# Mutating an antibody Fv against a Streptomyces carrier domain

The target is a carrier domain-containing protein from an unclassified Streptomyces.

Target sequence: MSVSKQAFTDERAPYDEFMKELWAEVLGVEIDYDRGFLDNGGDSFRAVQIVNRVFEETGKEIDYLDVLEAQSPGALSRLLASAPSGR

Starting Fv: VH: QVQLKESGPGLVAPSQSLSITCTVSGFSLSSRAVHWVRQPPGKGLEWLGIILDDGLTFYDSALMSRLSISKDNSKSQVFLKMNSLQSTDTAMYYCASLKGISRYGDDYWGQGTLVTVSA VL: DVLMTQTPLSLPVSLGDQASISCRSSQILSLSNSNIFLEWYLQKPGQSPKLLIYKASNRASGVPDRFSGSGSGTDFTLKISGVEAEDLGVYYCFQSFKPPATFGGGTQLEIK

Folding the sequences together gives this model.
């Protein structure tokens, strides 16, 4: 299944719910959606997990450094929306 | 109460393989990563590798051709295997649960198990 | 890989003195100065390592305030004000920001 259609009413953010769910799953904690990946307990190994899961689910490639820099799941969702397909 | 405990062979002959088991309690392997670290006698700490909650692994670059980390979540066990042992692989071997790069609070380490590679 | 270089290798001090330990990384360990990814560990004789400092400057739980960390970029310092006998051991810097994770070579703190 591609990206969930459970996104916000703002159509510029089609991956918001996908990214929120992915961070919660990978980090294994309740996510503060106004904080970044690192502030939610992320690390470089977990960031690689995010990259792998994003490619598996969407076919898009992002850099694990982009995950580490993300200031919210929404920020990474927007980056993913503009990312090229690597299939 | 988080605990990690390593169990290894003690003495191993050169060219043979090493197998060490890390048994964990107080957390689930499906929710936390486990690191392996070794320390040759009288020398510093050397990071060996990590296995993540989903089974993804990363290894030290110099050792990755000889090293394998796996786990059994249902038994709460993590396994370290190393092939083609040499005397320079003699070390105290630790497993540890470290809380990532943004971490604060508690890391947990096993007591370590000494492995001696000797003819 | 990120090379972590510690100096000095051995640091003899008198009780009550300040000790200063340096760690230099071959690559930058932060995305910005507020997110610095460098840890310090202490390994006392016969024990497993214990975390002292995370994110370059934050003391782990139970660590006395005589321990302080600082630095950014590639240069980091651990300072111990008023060294006590219980501080004896080997200090390691550590990074897991850029895989694979790496330790520094260690600094042996010795009490004269």
């Amino acid at each position: 299944m591609s990206v969930s259609k459970q996104a916000f009413t703002d159509e510029r953010a089609p991956y918001d719910e996908f990214m929120k769910e992915l961070w919660a799953e990978v980090l294994g904690v309740e996510i503060d959606y106004d904080r970044g990946f690192l502030d939610n307990g992320g690390d470089s190994f977990r960031a690689v997990q995010i990259v792998n899961r994003v490619f598996e689910e969407t076919g898009k490639e992002i850099d694990y450094l982009d995950v580490l820099e993300a200031q919210s799941p929404g920020a990474l969702s927007r980056l993913l929306a503009s990312a090229p397909s690597g299939r | 109460q988080v605990q990690l405990k390593e169990s290894g062979p003690g003495l191993v002959a050169p060219s043979q393989s090493l197998s060490i088991t890390c048994t964990v309690s107080g957390f689930s392997l499906s929710s936390r990563a486990v690191h392996w670290v070794r320390q040759p006698p009288g020398k510093g700490l050397e990071w060996l590798g990590i296995i993540l909650d989903d089974g993804l692994t990363f290894y030290d670059s110099a050792l990755m051709s000889r090293l394998s980390i796996s786990k059994d979540n249902s038994k709460s066990q993590v396994f370290l295997k190393m092939n083609s042992l040499q005397s320079t692989d003699t070390a105290m071997y630790y497993c540890a649960s470290l809380k990532g790069i943004s971490r604060y609070g508690d890391d947990y380490w096993g007591q370590g198990t000494l492995v001696t590679v000797s003819a | 890989d990120v090379l972590m270089t510690q100096t000095p290798l051995s640091l003899p001090v008198s009780l009550g003195d300040q000790a200063s330990i340096s760690c230099r990384s071959s690559q930058i360990l932060s995305l910005s100065n507020s997110n610095i990814f460098l840890e310090w560990y202490l390994q006392k004789p016969g024990q497993s390592p214990k975390l002292l400092i995370y994110k370059a400057s934050n003391r782990a739980s139970g660590v006395p305030d005589r321990f302080s960390g600082s630095g950014s970029g590639t240069d980091f310092t651990l300072k111990i004000s008023g060294v006590e006998a219980e501080d004896l051991g080997v200090y390691y810097c550590f990074q897991s920001f850029k895989p694979p994770a790496t330790f520094g070579g260690g600094t042996q703190l010795e009490i004269k």

All structures and outcomes here are computed predictions rather than measurements, and real binding may differ.

## Step 1: H:L52D

The H:L52D variant is built from the starting design and is predicted to be the weaker binder. (H: and L: mark the heavy and light chains, each numbered sequentially; target residues have no prefix.) Neither version has a reliable placement on the target, so contacts cannot explain the difference. The starting design remains the template, the best design so far, on which each step builds.

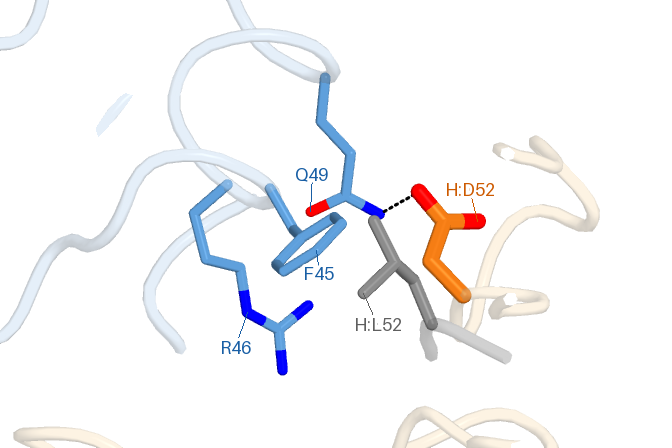
H:L52D is shown with target Phe45, Arg46 and Gln49, the old side chain in gray, the new in orange and the target residues in blue. These views use one predicted model apiece and draw its polar contacts as dashes; the text follows the consensus of the predictions, so the two can differ.

## Step 2: L:F37R and L:F97H

Swap in L:F37R and L:F97H, and the Fv ends up with weaker predicted binding. Phenylalanines in CDR-L1 and CDR-L3 give way to more polar residues, but the complex is still too uncertain to interpret. Neither mutation is kept.

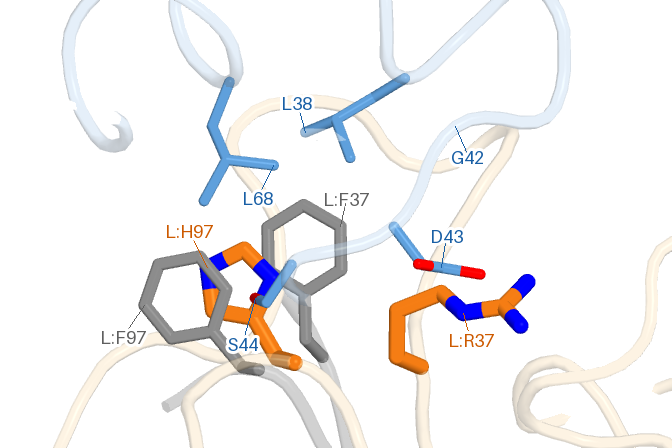
L:F37R and L:F97H are shown with target Leu38, Asp43, Ser44 and Leu68.

## Step 3: H:I101Y

As a result of H:I101Y, predicted affinity rises sharply. The Fv now adopts a well-defined position, with H:Tyr101 of CDR-H3 lying against target Leu38 and Asp43 and hydrogen bonding to the side chain and backbone of Ser44. Tyrosine probably suits this mixed surface because it pairs a ring for packing with a hydroxyl that isoleucine lacks. The variant becomes the template.

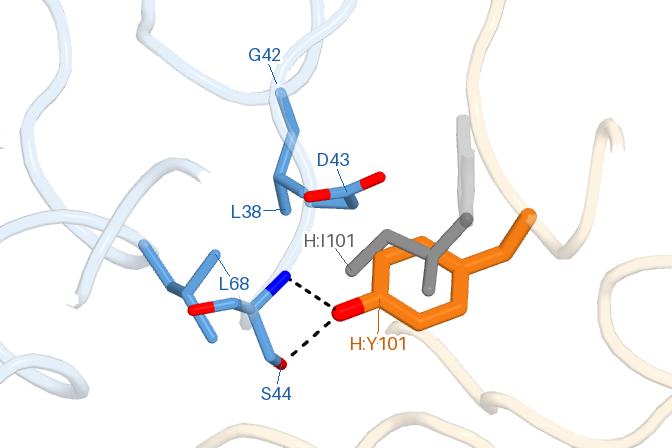
H:I101Y is shown with target Leu38, Asp43 and Ser44.

## Step 4: H:Y104L

H:Y104L counts as roughly neutral for predicted binding. In CDR-H3, H:Tyr104 rests against target Asn40 and Gly41, whereas leucine only grazes Gly41. A hydrogen bond from H:Asp53 to Gln49 also disappears. These contacts apparently contribute little, and the template keeps its tyrosine.

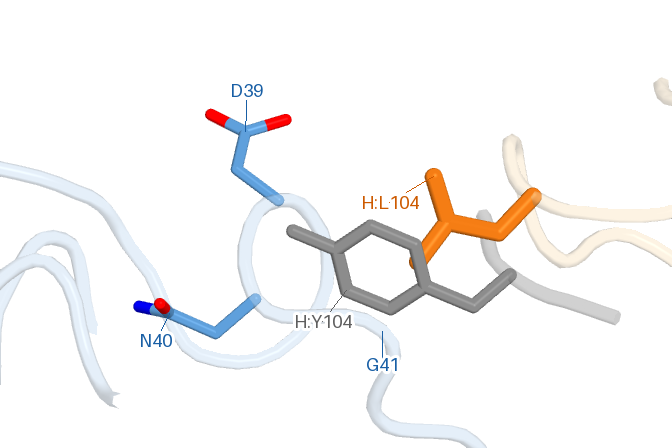
H:Y104L is shown with target Asp39, Asn40 and Gly41.

## Step 5: L:F37R

Built from the template, the single L:F37R variant is predicted to be by far the weaker binder. L:Phe37 lies against target Leu38, and with arginine there the Fv no longer has a dependable placement. A charge beside this hydrophobic side chain is plausibly costly, and may also have contributed in step 2. Phenylalanine stays.

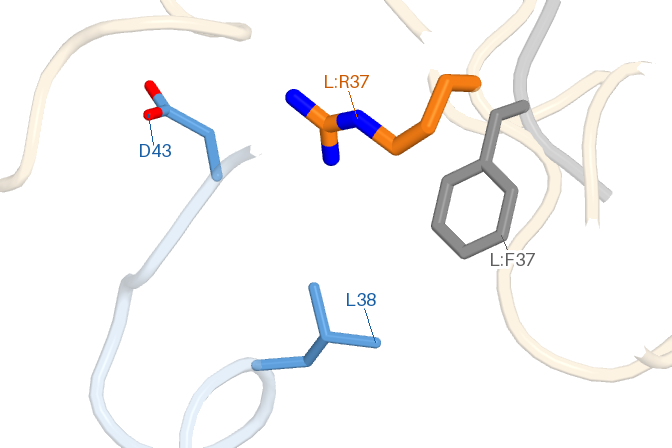
L:F37R, laid onto the earlier design's pose, is shown with target Leu38 and Asp43.

## Step 6: L:N33H

Swap in L:N33H, and the Fv ends up a weaker binder in the model. L:Asn33 of CDR-L1 only brushes target Gln71, and histidine makes no persistent contact. Elsewhere, H:Asp53 loses its hydrogen bond to Gln49, H:Tyr101 its packing with Leu38, and H:Arg103 its packing with Asp39. This peripheral change may therefore shift how the whole Fv sits. It is discarded.

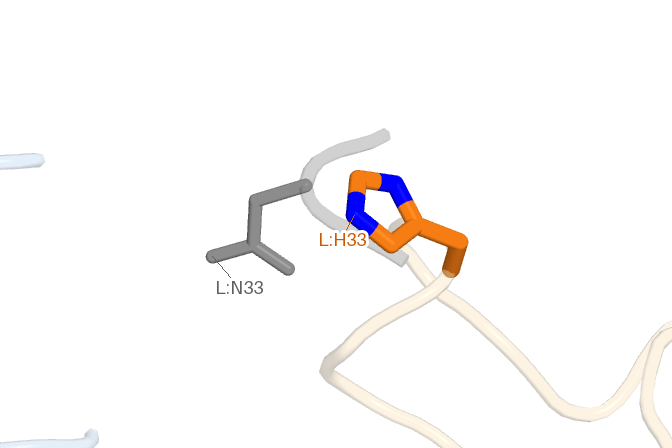
L:N33H is shown with the old binder laid onto the new pose and no target residue close enough to draw.

## Step 7: H:L56F and H:S102G

With H:L56F and H:S102G together, predicted affinity is gained. In CDR-H2, H:Leu56 only skims target Val48, Gln49 and Asn52, while the broader phenylalanine settles against Gln49. In CDR-H3, glycine gives up the hydrogen bond from H:Ser102 to the Gly41 backbone, but neighbouring H:Arg103 now bonds to the backbones of both Gly41 and Leu27 and leaves the like-charged Arg35. H:Leu52 also gains packing with Arg46.

Hydrogen bonds from H:Asp53 to Gln49 and from H:Tyr101 to the Ser44 backbone are lost. Better packing, a more flexible loop or both may outweigh this, but neither mutation is tested alone. Both enter the template.

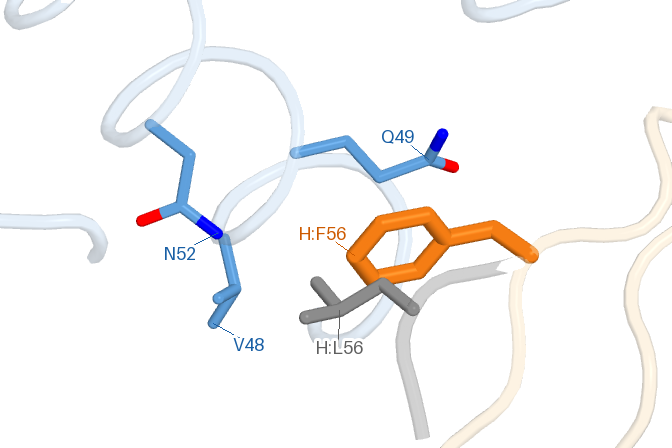
H:L56F is shown with target Val48, Gln49 and Asn52.

## Step 8: L:F97N

L:F97N counts as a major setback for predicted binding. L:Phe97 covers target Leu65 and Leu68 while its backbone hydrogen bonds to Ser44 and Tyr64. Asparagine retains only the Tyr64 bond, and H:Tyr101 loses its hold on Leu38 and Ser44. New light-chain contacts with Leu38, Asp43 and Ser44 do not compensate, suggesting that the two leucines need a large nonpolar partner. The template is unchanged.

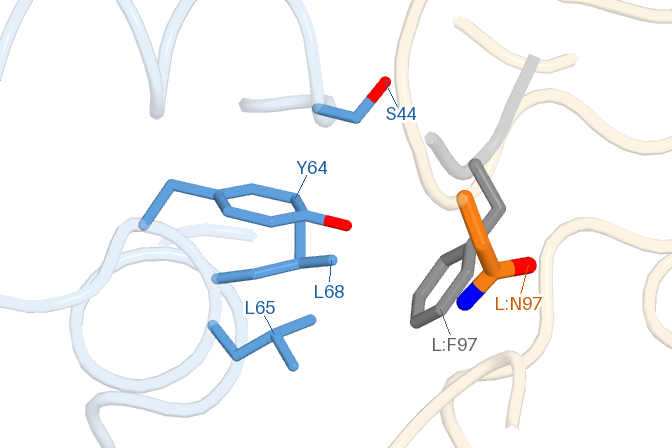
L:F97N is shown with target Ser44, Tyr64, Leu65 and Leu68.

## Step 9: H:A33L and H:D53S

The variant carrying H:A33L and H:D53S is expected to bind much more weakly than the template. H:Leu33 in CDR-H1 presses against target Arg46, which alanine hardly reaches, while H:Ser53 trades the aspartate's salt bridge to Arg46 for a hydrogen bond to Gln49. H:Leu52, H:Phe56 and H:Tyr101 also lose contacts. The missing charge pair is a likely cause, although crowding by leucine cannot be excluded. Both mutations are dropped.

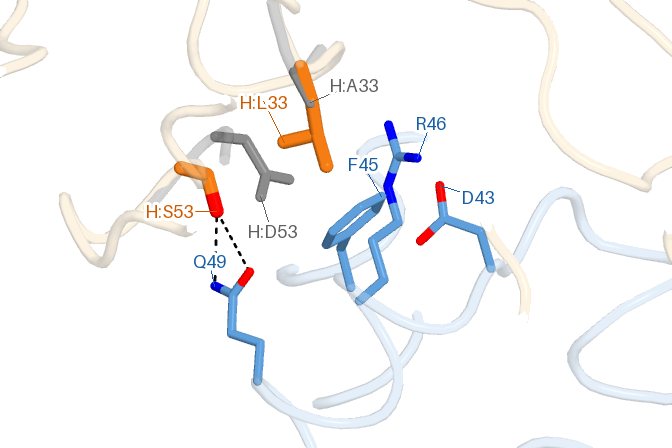
H:A33L and H:D53S are shown with target Asp43, Phe45, Arg46 and Gln49, the old binder laid onto the new pose.

## Step 10: H:F58D and L:L31W

Introduce H:F58D and L:L31W, and predicted binding ends up far weaker. In the template, H:Phe58 sits against target Phe45 and Val48, and L:Leu31 against Leu68 and Glu69. The variant cannot be placed reliably. Aspartate may be a poor partner for a hydrophobic patch, and tryptophan may be too bulky, but the effects cannot be separated. Neither is carried forward.

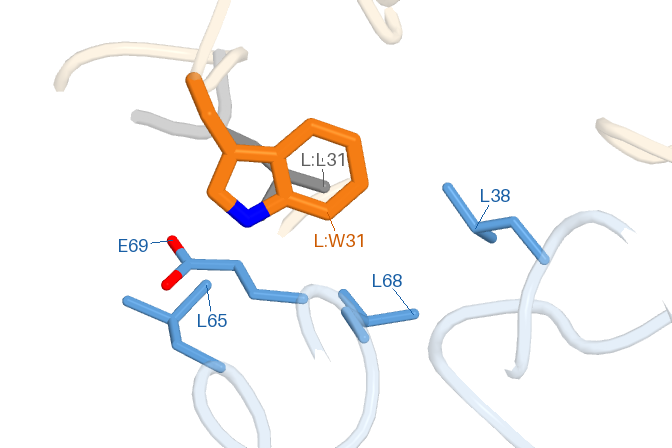
L:L31W is shown with target Leu38, Leu65, Leu68 and Glu69.

## Step 11: H:D54N

As a result of H:D54N, computed affinity increases. This CDR-H2 position keeps its hydrogen bond to target Gln49 and adds one to the Val26 backbone. Across the interface, the L:Ser96 backbone bonds to Ser44 and L:Lys98 meets Tyr64. The gain may arise because an amide, unlike a carboxylate, can donate a hydrogen bond to a backbone carbonyl while occupying much the same space. The mutation joins the template.

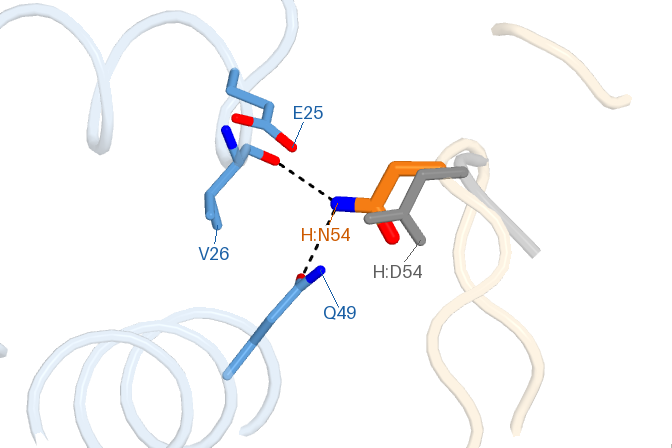
H:D54N is shown with target Glu25, Val26 and Gln49.

## Step 12: L:L31Y

L:L31Y counts as a loss for predicted binding. In the current template, L:Leu31 of CDR-L1 nestles among target Leu38, Leu68 and Glu69. Tyrosine keeps only the Glu69 contact, and adjacent L:Ser32 loses its backbone and side-chain hydrogen bonds to that glutamate. The larger ring probably displaces the loop. Leucine is retained.

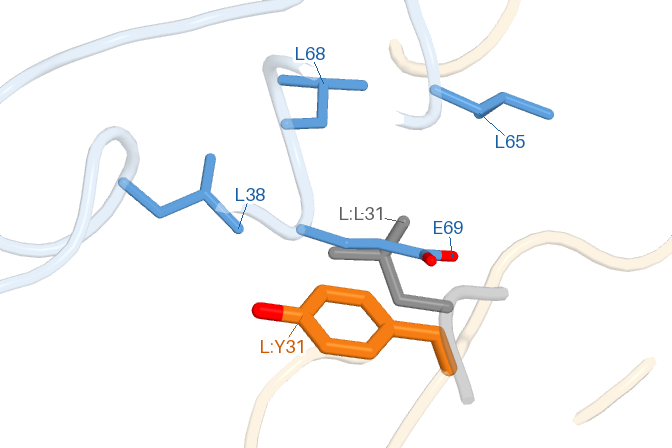
L:L31Y is shown with target Leu38, Leu65, Leu68 and Glu69.

## Step 13: L:L31P

The L:L31P variant, built from the same template, is modelled as the weaker binder. Proline makes only glancing contact with target Leu38 and Glu69 and misses Leu68. L:Phe37 picks up packing with Leu38, but the L:Phe97 backbone loses its bond to Tyr64. Proline seems too short or rigid to fill the space, so leucine stays.

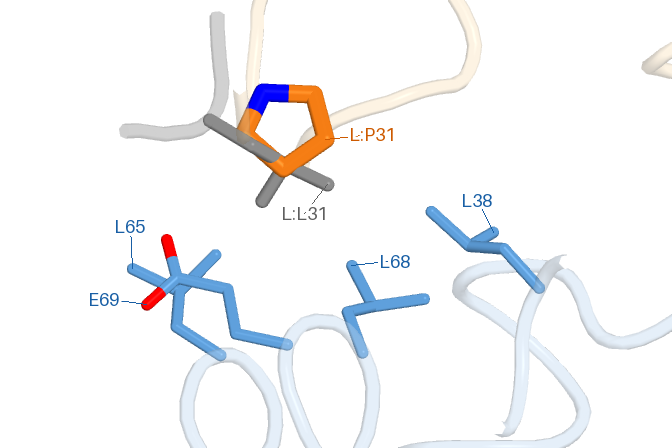
L:L31P is shown with target Leu38, Leu65, Leu68 and Glu69.

## Step 14: H:L52Q and L:L31Y

Swap in H:L52Q and L:L31Y, and the Fv ends up a much weaker predicted binder. H:Gln52 stays against target Arg46 and hydrogen bonds to Asp43, but both this position and L:Ser96 lose their packing with Phe45. L:Tyr31 contacts Leu68 and Glu69 but not Leu38, and the L:Ser32 bonds again vanish. The drop exceeds that in step 12, suggesting that glutamine adds a cost, perhaps by uncovering Phe45. Neither mutation is kept.

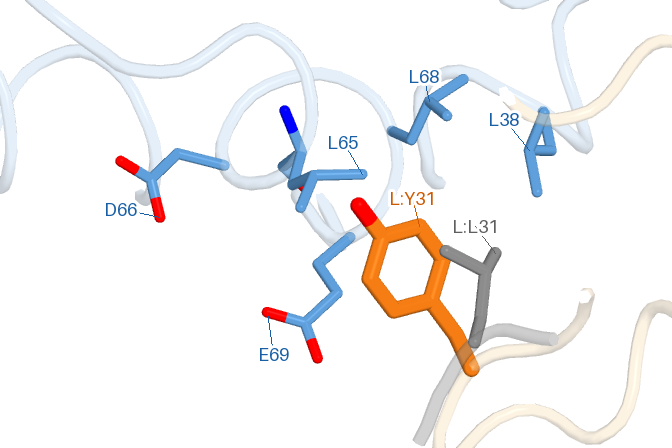
L:L31Y is shown with target Leu38, Leu65, Asp66, Leu68 and Glu69.

## Step 15: H:N54R

As a result of H:N54R, predicted affinity falls steeply. Arginine hydrogen bonds to the backbone of target Glu25 but gives up Val26 and Gln49. It is probably too long for a site where both aspartate and asparagine engage Gln49. Added packing between L:Phe37 and Leu38 does not make up the loss, and asparagine stays.

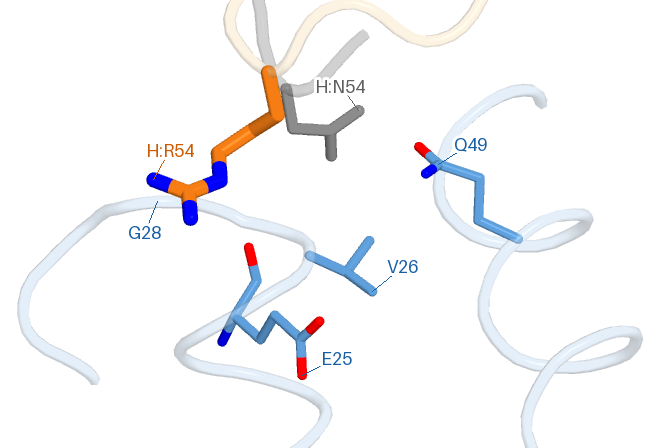
H:N54R is shown with target Glu25, Val26, Gly28 and Gln49.

## The final design

The best design is the template from step 11: VH: QVQLKESGPGLVAPSQSLSITCTVSGFSLSSRAVHWVRQPPGKGLEWLGIILDNGFTFYDSALMSRLSISKDNSKSQVFLKMNSLQSTDTAMYYCASLKGYGRYGDDYWGQGTLVTVSA VL: DVLMTQTPLSLPVSLGDQASISCRSSQILSLSNSNIFLEWYLQKPGQSPKLLIYKASNRASGVPDRFSGSGSGTDFTLKISGVEAEDLGVYYCFQSFKPPATFGGGTQLEIK

It carries H:D54N, H:L56F, H:I101Y and H:S102G, has a confidently modelled interface, and is predicted to bind far better than the starting Fv.

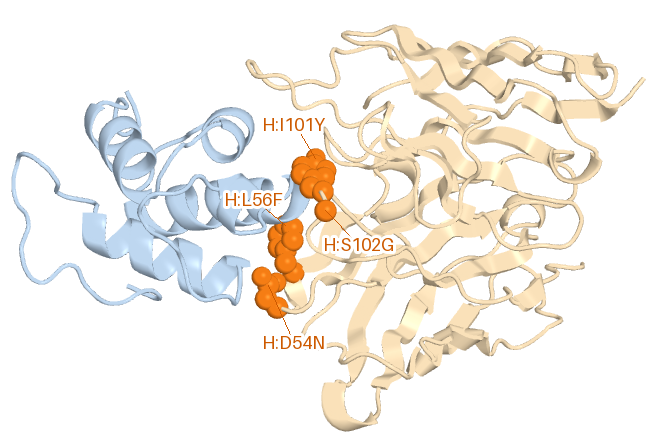
The final complex is shown with the target in pale blue, the binder in pale orange and the mutated side chains as orange spheres.

## What this target wants from a binder

The predictions favor nonpolar cover for two patches. Around target Phe45 and Val48, it comes from H:Trp47, H:Ile50, H:Leu52, H:Phe56, H:Phe58 and L:Pro99. Around Leu38, Leu65 and Leu68, it comes from the aromatic L:Phe97 and the medium-sized, aliphatic L:Leu31.

They also favor well-placed polar groups. The clearest gain comes from H:Tyr101, which packs against Leu38 and Asp43 while bonding to Ser44. Acidic H:Asp53 pairs with Arg46, the short amide of H:Asn54 links Val26 and Gln49, H:Arg103 reaches the Leu27 and Gly41 backbones, and L:Ser32 holds Glu69.

The predictions disfavor arginine in place of L:Phe37 or H:Asn54, asparagine for L:Phe97, histidine for L:Asn33, and tyrosine or proline for L:Leu31. Polar replacements for H:Leu52 or H:Phe58 and removal of the H:Asp53 charge also look unfavorable, although that evidence comes from paired mutations or uncertain structures.